User: The target is an SRPBCC domain-containing protein from Bacteroidota: MKTIETSILIDAPAEKVWAVLTDFEKLSQWNPTIRAIKGKVEKGARLEAYLLLGEDKKPMKFKPVVLKSEKALEFRWLGSLFVRGLFDGEHYFILKPLDKNRTQFIQGEKFSGVLVGLLGKTLKQVPASFAKMNEALKRRVEGESS

The starting minibinder has 63 residues: DEFDYDEGLNPSEETIDKLARRVVKYQPAAGGVKMSVAEARSYVRKSLKILRKLAKALAEEAQ

Where does it sit?

Model: On a largely hydrophobic target surface that includes loop residues Leu81, Phe82, Val83, Leu86, Val114 and Leu115, strand residue Phe87, and helical Leu118 and Leu119. The binder's tail reaches the target's polar Gln125, Ser129 and Lys132. Every structure and binding effect here is predicted, and no binder has been made or tested.

User: The starting design is the first incumbent. One candidate swaps leucine 48 to alanine, leucine 54 to lysine and leucine 58 to methionine, all in helix 3. Leu48 grazes target Leu118, Leu54 grazes target Leu51 and Leu53, and Leu58 rests on target Gln125. Any binding penalty?

Model: Yes, a large predicted penalty, so the incumbent stays. No reliable pose emerges, leaving no contacts to interpret. Losing these leucines may weaken the helix's nonpolar face, but no single swap can be blamed.

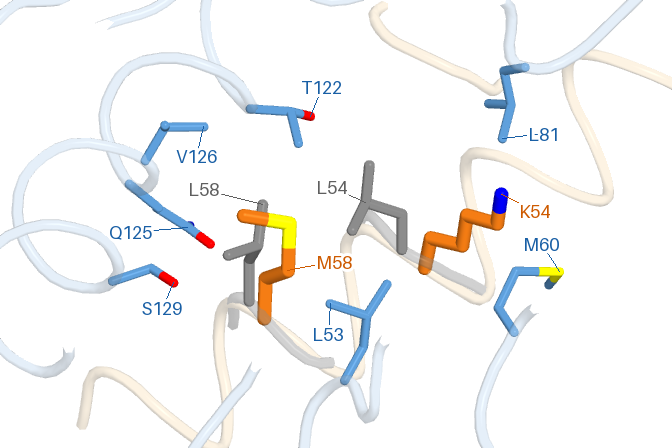
Leucine 58 to methionine and leucine 54 to lysine near target Leu53, Met60 and Gln125, with old side chains gray, new ones orange and target residues blue. Each close-up shows one of several predicted models, with close polar atoms joined by dashes; the text follows the consensus of the predictions, so the two can differ.

User: Next are leucine 9 to alanine in helix 1 and tyrosine 43 to glutamate in helix 3. Leu9 touches target Leu118 and Leu119, while Tyr43 covers target Phe82, Val83 and Leu86. Are they likely to hurt the interaction?

Model: Yes, they are predicted to hurt it badly, and both are dropped. Ala9 has no lasting contact, Glu43 only brushes Val83 and Leu86, and binder Asp4 and Tyr5 lose polar bonds to the target. Shrinking one hydrophobic contact and charging another probably suits this oily surface poorly.

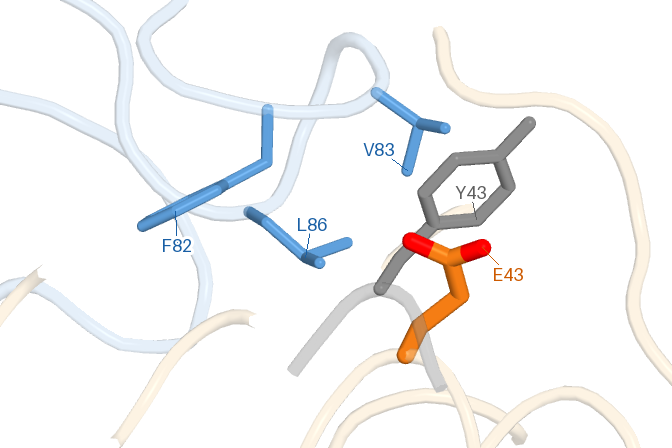
Tyrosine 43 to glutamate beside target Phe82, Val83 and Leu86.

User: Tyr26, in helix 2, just brushes target Val114. Does tyrosine 26 to aspartate improve binding, or is it a liability?

Model: Neither; it's predicted to be neutral, and Tyr26 stays. Aspartate brushes Val114 too, though binder Leu19 loses target Leu115. The ring apparently contributes little here.

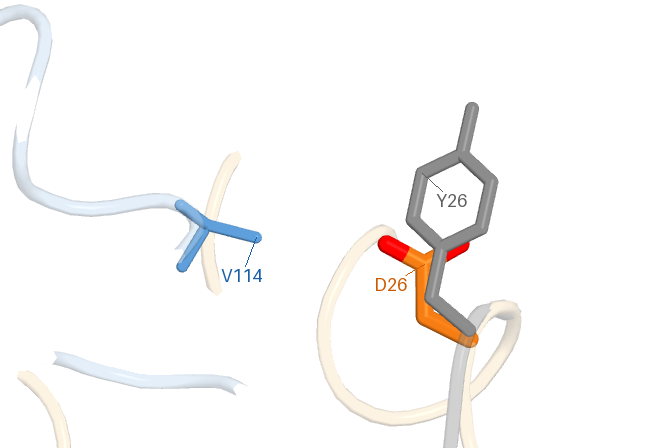
Tyrosine 26 to aspartate near target Val114.

User: Ala30, in helix 2, has no regular target contact, and Ser47, in helix 3, sits against target Phe82. Do alanine 30 to glutamine and serine 47 to methionine make the association less stable?

Model: Yes, much less stable in the prediction, so neither is kept. Gln30 reaches target Gly85 and Gly113, and Met47 meets target Leu81, Phe82, Phe87 and Leu115. Yet binder Asp4, Tyr5 and Leu19 lose contacts. The added bulk may push the binder out of place, though either swap could be responsible.

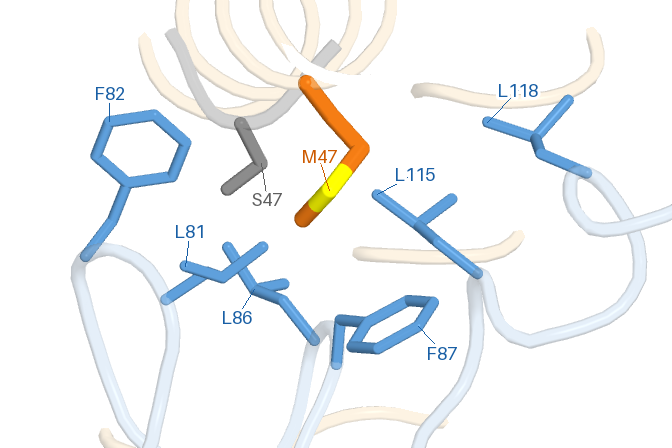
Serine 47 to methionine among target Leu81, Phe82, Phe87 and Leu115.

User: Gln27, in helix 2, hydrogen-bonds to the backbone of target Arg84. Verdict on glutamine 27 to tryptophan?

Model: Detrimental, by prediction, so Gln27 stays. Tryptophan loses that bond and only skims target Gly85. The flexible amide likely satisfies the loop's backbone in a way the bulky ring cannot.

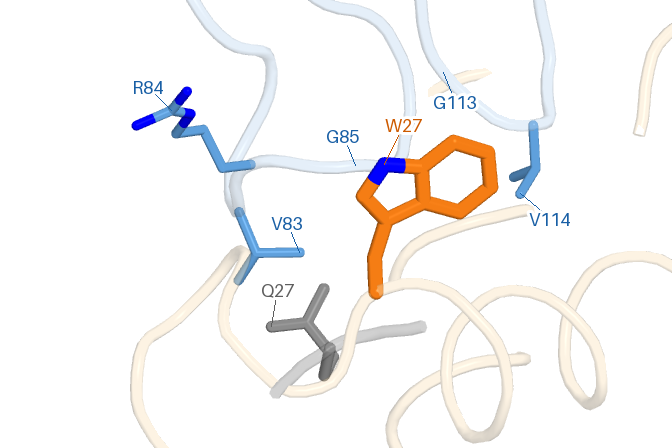
Glutamine 27 to tryptophan near target Arg84 and Gly85.

User: Back to Ser47, against target Phe82. How does binding shift, if at all, with serine 47 to glycine?

Model: Predicted binding shifts upward, and this candidate becomes the incumbent. Gly47 lies lightly against target Leu81, Phe82, Leu86 and Leu115. Binder Tyr26 gains target Val114, while binder Leu19, Val23 and Met35 lose contacts. Removing the side chain may ease crowding or avoid burying a hydroxyl, which also fits the methionine candidate's result.

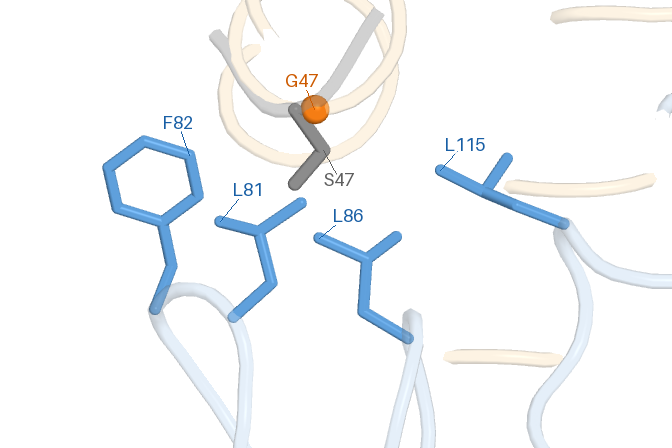
Serine 47 to glycine beside target Leu81, Phe82, Leu86 and Leu115.

User: Now glycine 8 to phenylalanine in helix 1, with lysine 46 to arginine and isoleucine 50 to valine in helix 3. Gly8 grazes target Leu118, Lys46 touches target Phe82, and Ile50 meets target Met60, Leu81 and Phe82. Any penalty?

Model: None predicted, and no bonus either, so the incumbent holds. Phe8 covers Leu118 and Leu119, but binder Leu9 loses both. Arg46 keeps Phe82, and Val50 gives up only Met60, which binder Leu54 picks up. The contacts seem mostly to change hands.

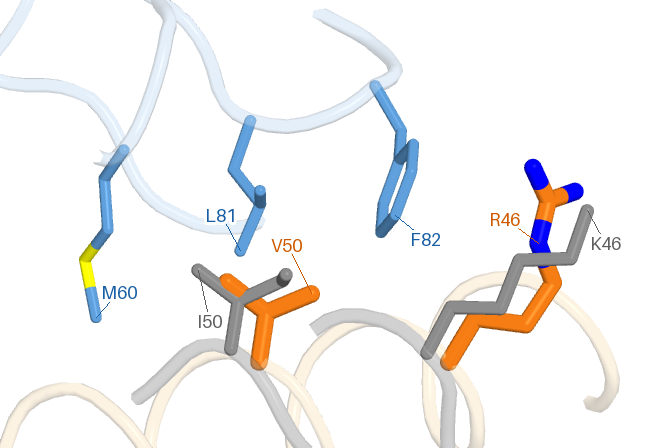
Isoleucine 50 to valine and lysine 46 to arginine near target Met60, Leu81 and Phe82.

User: Glu2, in the opening loop, hydrogen-bonds to the backbone of target Met1, and Gly8 still grazes target Leu118. Is glutamate 2 to asparagine, with glycine 8 to phenylalanine, likely to hurt?

Model: No, the predicted interaction stays about the same, and neither is kept. Asn2 loses the bond, while binder Glu60 gains one to target Glu55's backbone. Phe8 again replaces binder Leu9 on target Leu118 and Leu119, plausibly an even trade.

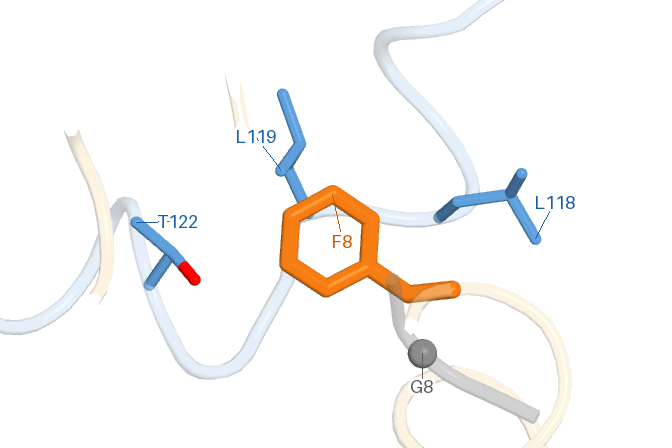
Glycine 8 to phenylalanine near target Leu118, Leu119 and Thr122.

User: Lys46 leans on target Phe82. Is lysine 46 to arginine, alone, an improvement or a liability?

Model: Neither, according to the prediction, so the incumbent stands. Arginine leans on the same ring. Both side chains are long and positively charged, so they probably do the same job.

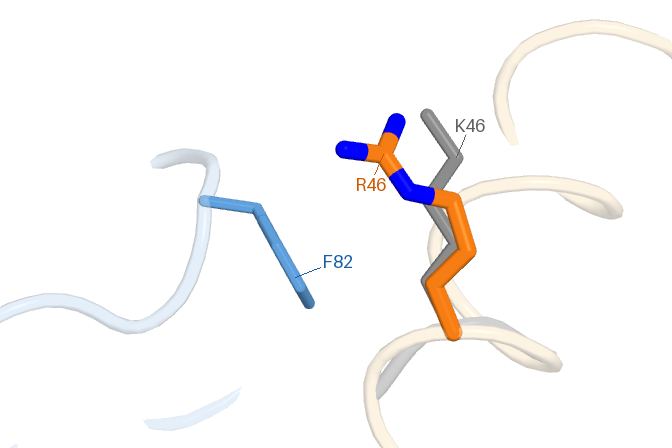
Lysine 46 to arginine beside target Phe82.

User: In helix 3, take tyrosine 43 to leucine, leucine 48 to tyrosine and leucine 51 to valine. On the target, Tyr43 touches Phe82 and Val83, Leu48 skims Leu115 and Leu118, and Leu51 contacts Leu81, Phe87, Leu115 and Leu119. Is the association less stable?

Model: No, modelled stability is about the same, and the incumbent remains. Leu43 keeps both partners, Tyr48 settles on Leu118, and Val51 exchanges Leu81 for Leu118, while binder Leu9 loses its target leucines. This face seems to tolerate reshaping when it stays largely hydrophobic.

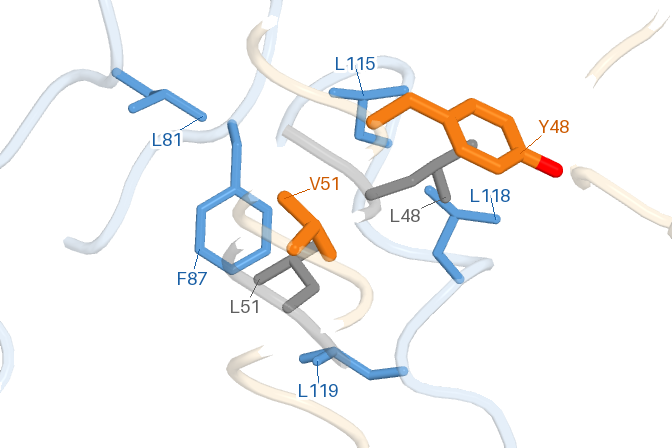
Leucine 51 to valine and leucine 48 to tyrosine among target Phe87, Leu115, Leu118 and Leu119.

User: Phe3, in the opening loop, brushes target Gly117. Val23, in helix 2, touches target Val114, and Lys46 touches target Phe82. Verdict on phenylalanine 3 to tyrosine, valine 23 to leucine and lysine 46 to arginine?

Model: Beneficial in the prediction, and all three enter the incumbent. Leu23 spans target Val83, Gly85, Leu86 and Val114, although binder Arg22 and Tyr26 lose Val114. Tyr3 has no stable contact, and Arg46 keeps Phe82. Leucine's longer reach into the hydrophobic loops is the likeliest explanation, but that swap is never tried alone.

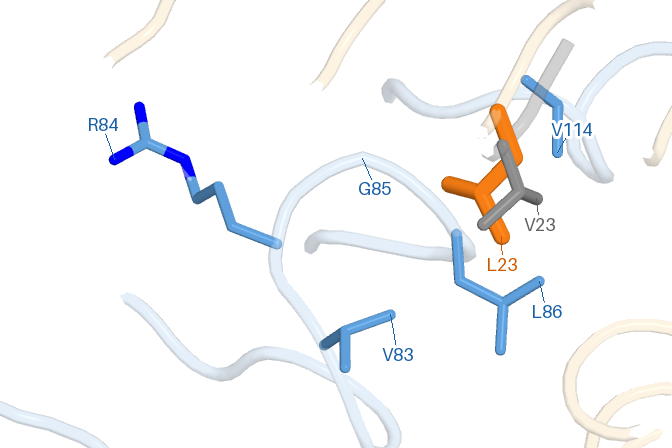
Valine 23 to leucine among target Val83, Gly85, Leu86 and Val114.

User: Glu7, in helix 1, has no lasting target contact, and Leu54 now rests on target Met60. How does binding shift with glutamate 7 to aspartate and leucine 54 to isoleucine?

Model: It isn't predicted to shift, so neither carries forward. Asp7 touches target Lys121 without a salt bridge, and Ile54 keeps Met60. Both swaps preserve the chemistry, which may be why little changes.

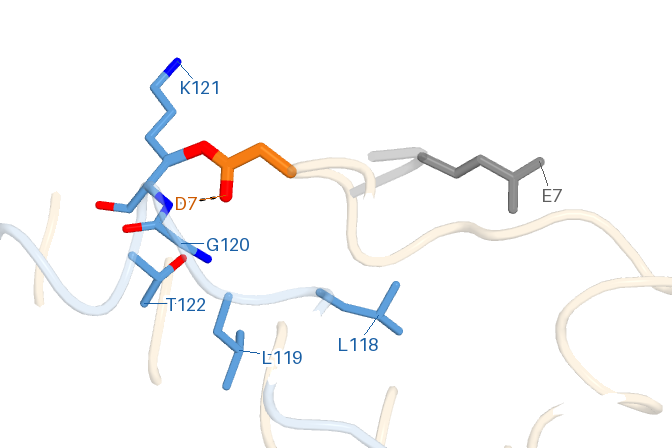
Glutamate 7 to aspartate near target Lys121, with the old binder overlaid on the new pose.

User: Asp1, at the binder's tip, touches target Lys2. Any penalty from aspartate 1 to asparagine?

Model: No penalty or bonus is predicted, and Asp1 stays. Asn1 has no persistent contact, suggesting that the original one matters little.

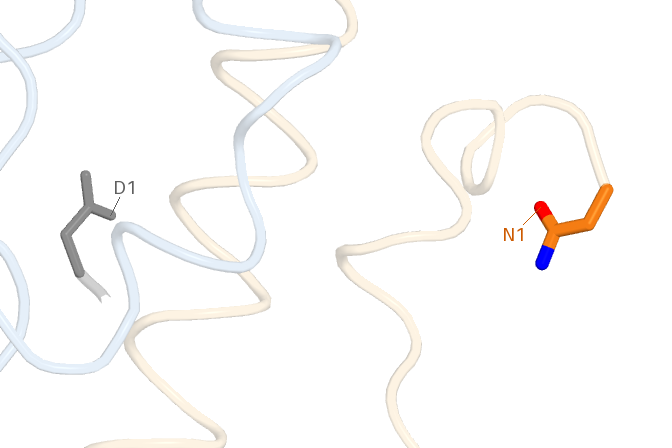
Aspartate 1 to asparagine, with the old binder overlaid on the new pose and no target residue close enough to draw.

User: Gly8 grazes target Leu118, and Pro28, in helix 2, has no regular target contact. Is glycine 8 to phenylalanine, with proline 28 to arginine, likely to hurt?

Model: No, the prediction says it helps, and this becomes the incumbent. Phe8 covers target Leu118 and Leu119, with binder Leu9 losing Leu119. Binder Tyr3 gains Leu118 and a backbone hydrogen bond to target Gly117, and binder Tyr5 gains target Lys121. Arg28 makes no steady contact. The binder's opening stretch may be better seated, but Phe8 appears earlier in neutral candidates, so it cannot take sole credit.

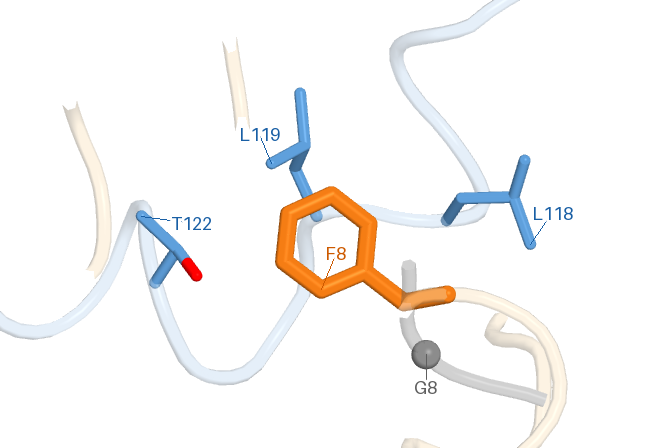
Glycine 8 to phenylalanine beside target Leu118, Leu119 and Thr122.

User: Consider tyrosine 26 to leucine, plus alanine 57 to aspartate and alanine 62 to aspartate near the tail. Tyr26 now lies on target Arg84 and Gly85, Ala57 touches target Leu53, and Ala62 skims target Lys132. Improvement or liability?

Model: A predicted liability, so the incumbent holds. Leu26 keeps only Gly85, and Asp62 brushes target Gln125. Asp57 leaves Leu53 for a salt bridge with target Lys57. Binder Glu60 also pairs with that lysine but loses its bond to target Glu55, and binder Val44 loses target Leu115. Salt bridges may not repay the lost packing, though the swaps cannot be separated.

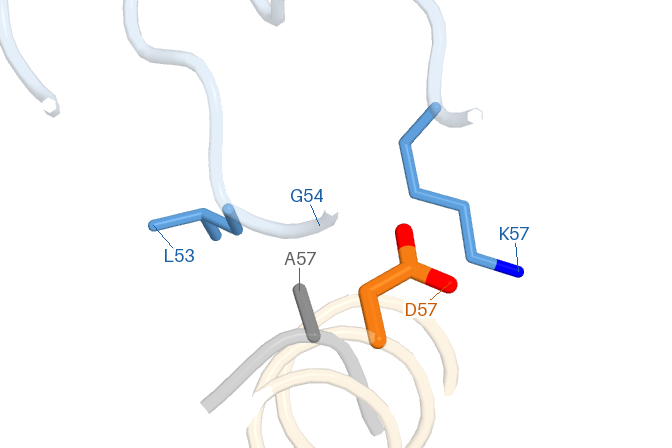
Alanine 57 to aspartate near target Leu53, Gly54 and Lys57.

User: Tyr43 covers target Phe82, Val83 and Leu86, and Leu51 contacts target Leu81, Phe87, Leu115 and Leu119. Do tyrosine 43 to arginine and leucine 51 to glutamate destabilize the association?

Model: Yes, it is predicted to be far less stable, and both are dropped. Arg43 retains only Val83, Glu51 retains only Phe87 and Leu119, and binder Val44 loses Leu115. Burying charges against this patch is probably costly, since leucine and valine are tolerated at these positions.

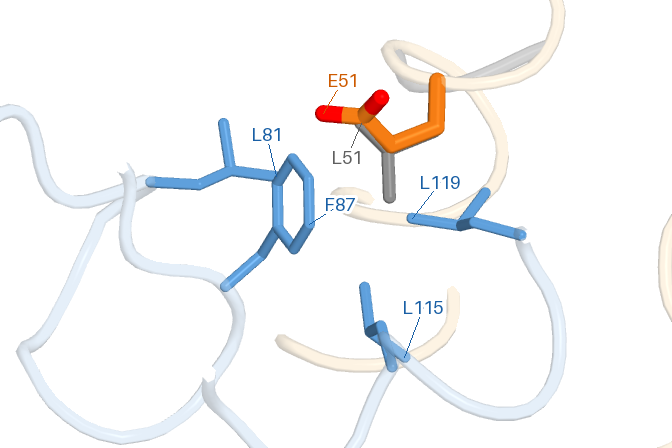
Leucine 51 to glutamate among target Leu81, Phe87, Leu115 and Leu119.

User: Which design is best overall?

Model: The last incumbent, carrying Tyr3, Phe8, Leu23, Arg28, Arg46 and Gly47. Its predicted binding is far better than the start's, and its interface is modelled with confidence: DEYDYDEFLNPSEETIDKLARRLVKYQRAAGGVKMSVAEARSYVRRGLKILRKLAKALAEEAQ

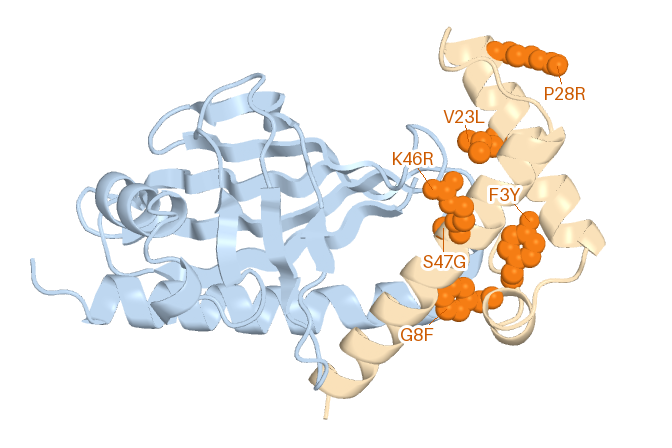
The final complex, with the target pale blue, the binder pale orange and side chains that differ from the start shown as orange spheres.

User: What does this target want from a binder?

Model: The predictions favor hydrophobic side chains at binder positions 23, 43, 50 and 51, covering the target's Leu81 to Phe87 stretch, Val114 and Leu115. They also favor nonpolar cover for target Leu118 and Leu119 from position 8 or 9. Position 47 does best as glycine, and position 27 as glutamine, bonded to target Arg84's backbone. Lysine or arginine serves at 46.

They argue against tryptophan at 27 and, on evidence from combined swaps, against bulk at 47, charges at 43 and 51, and replacing the leucines at 48, 54 and 58 together. Extra contacts or salt bridges alone do not ensure better predicted binding.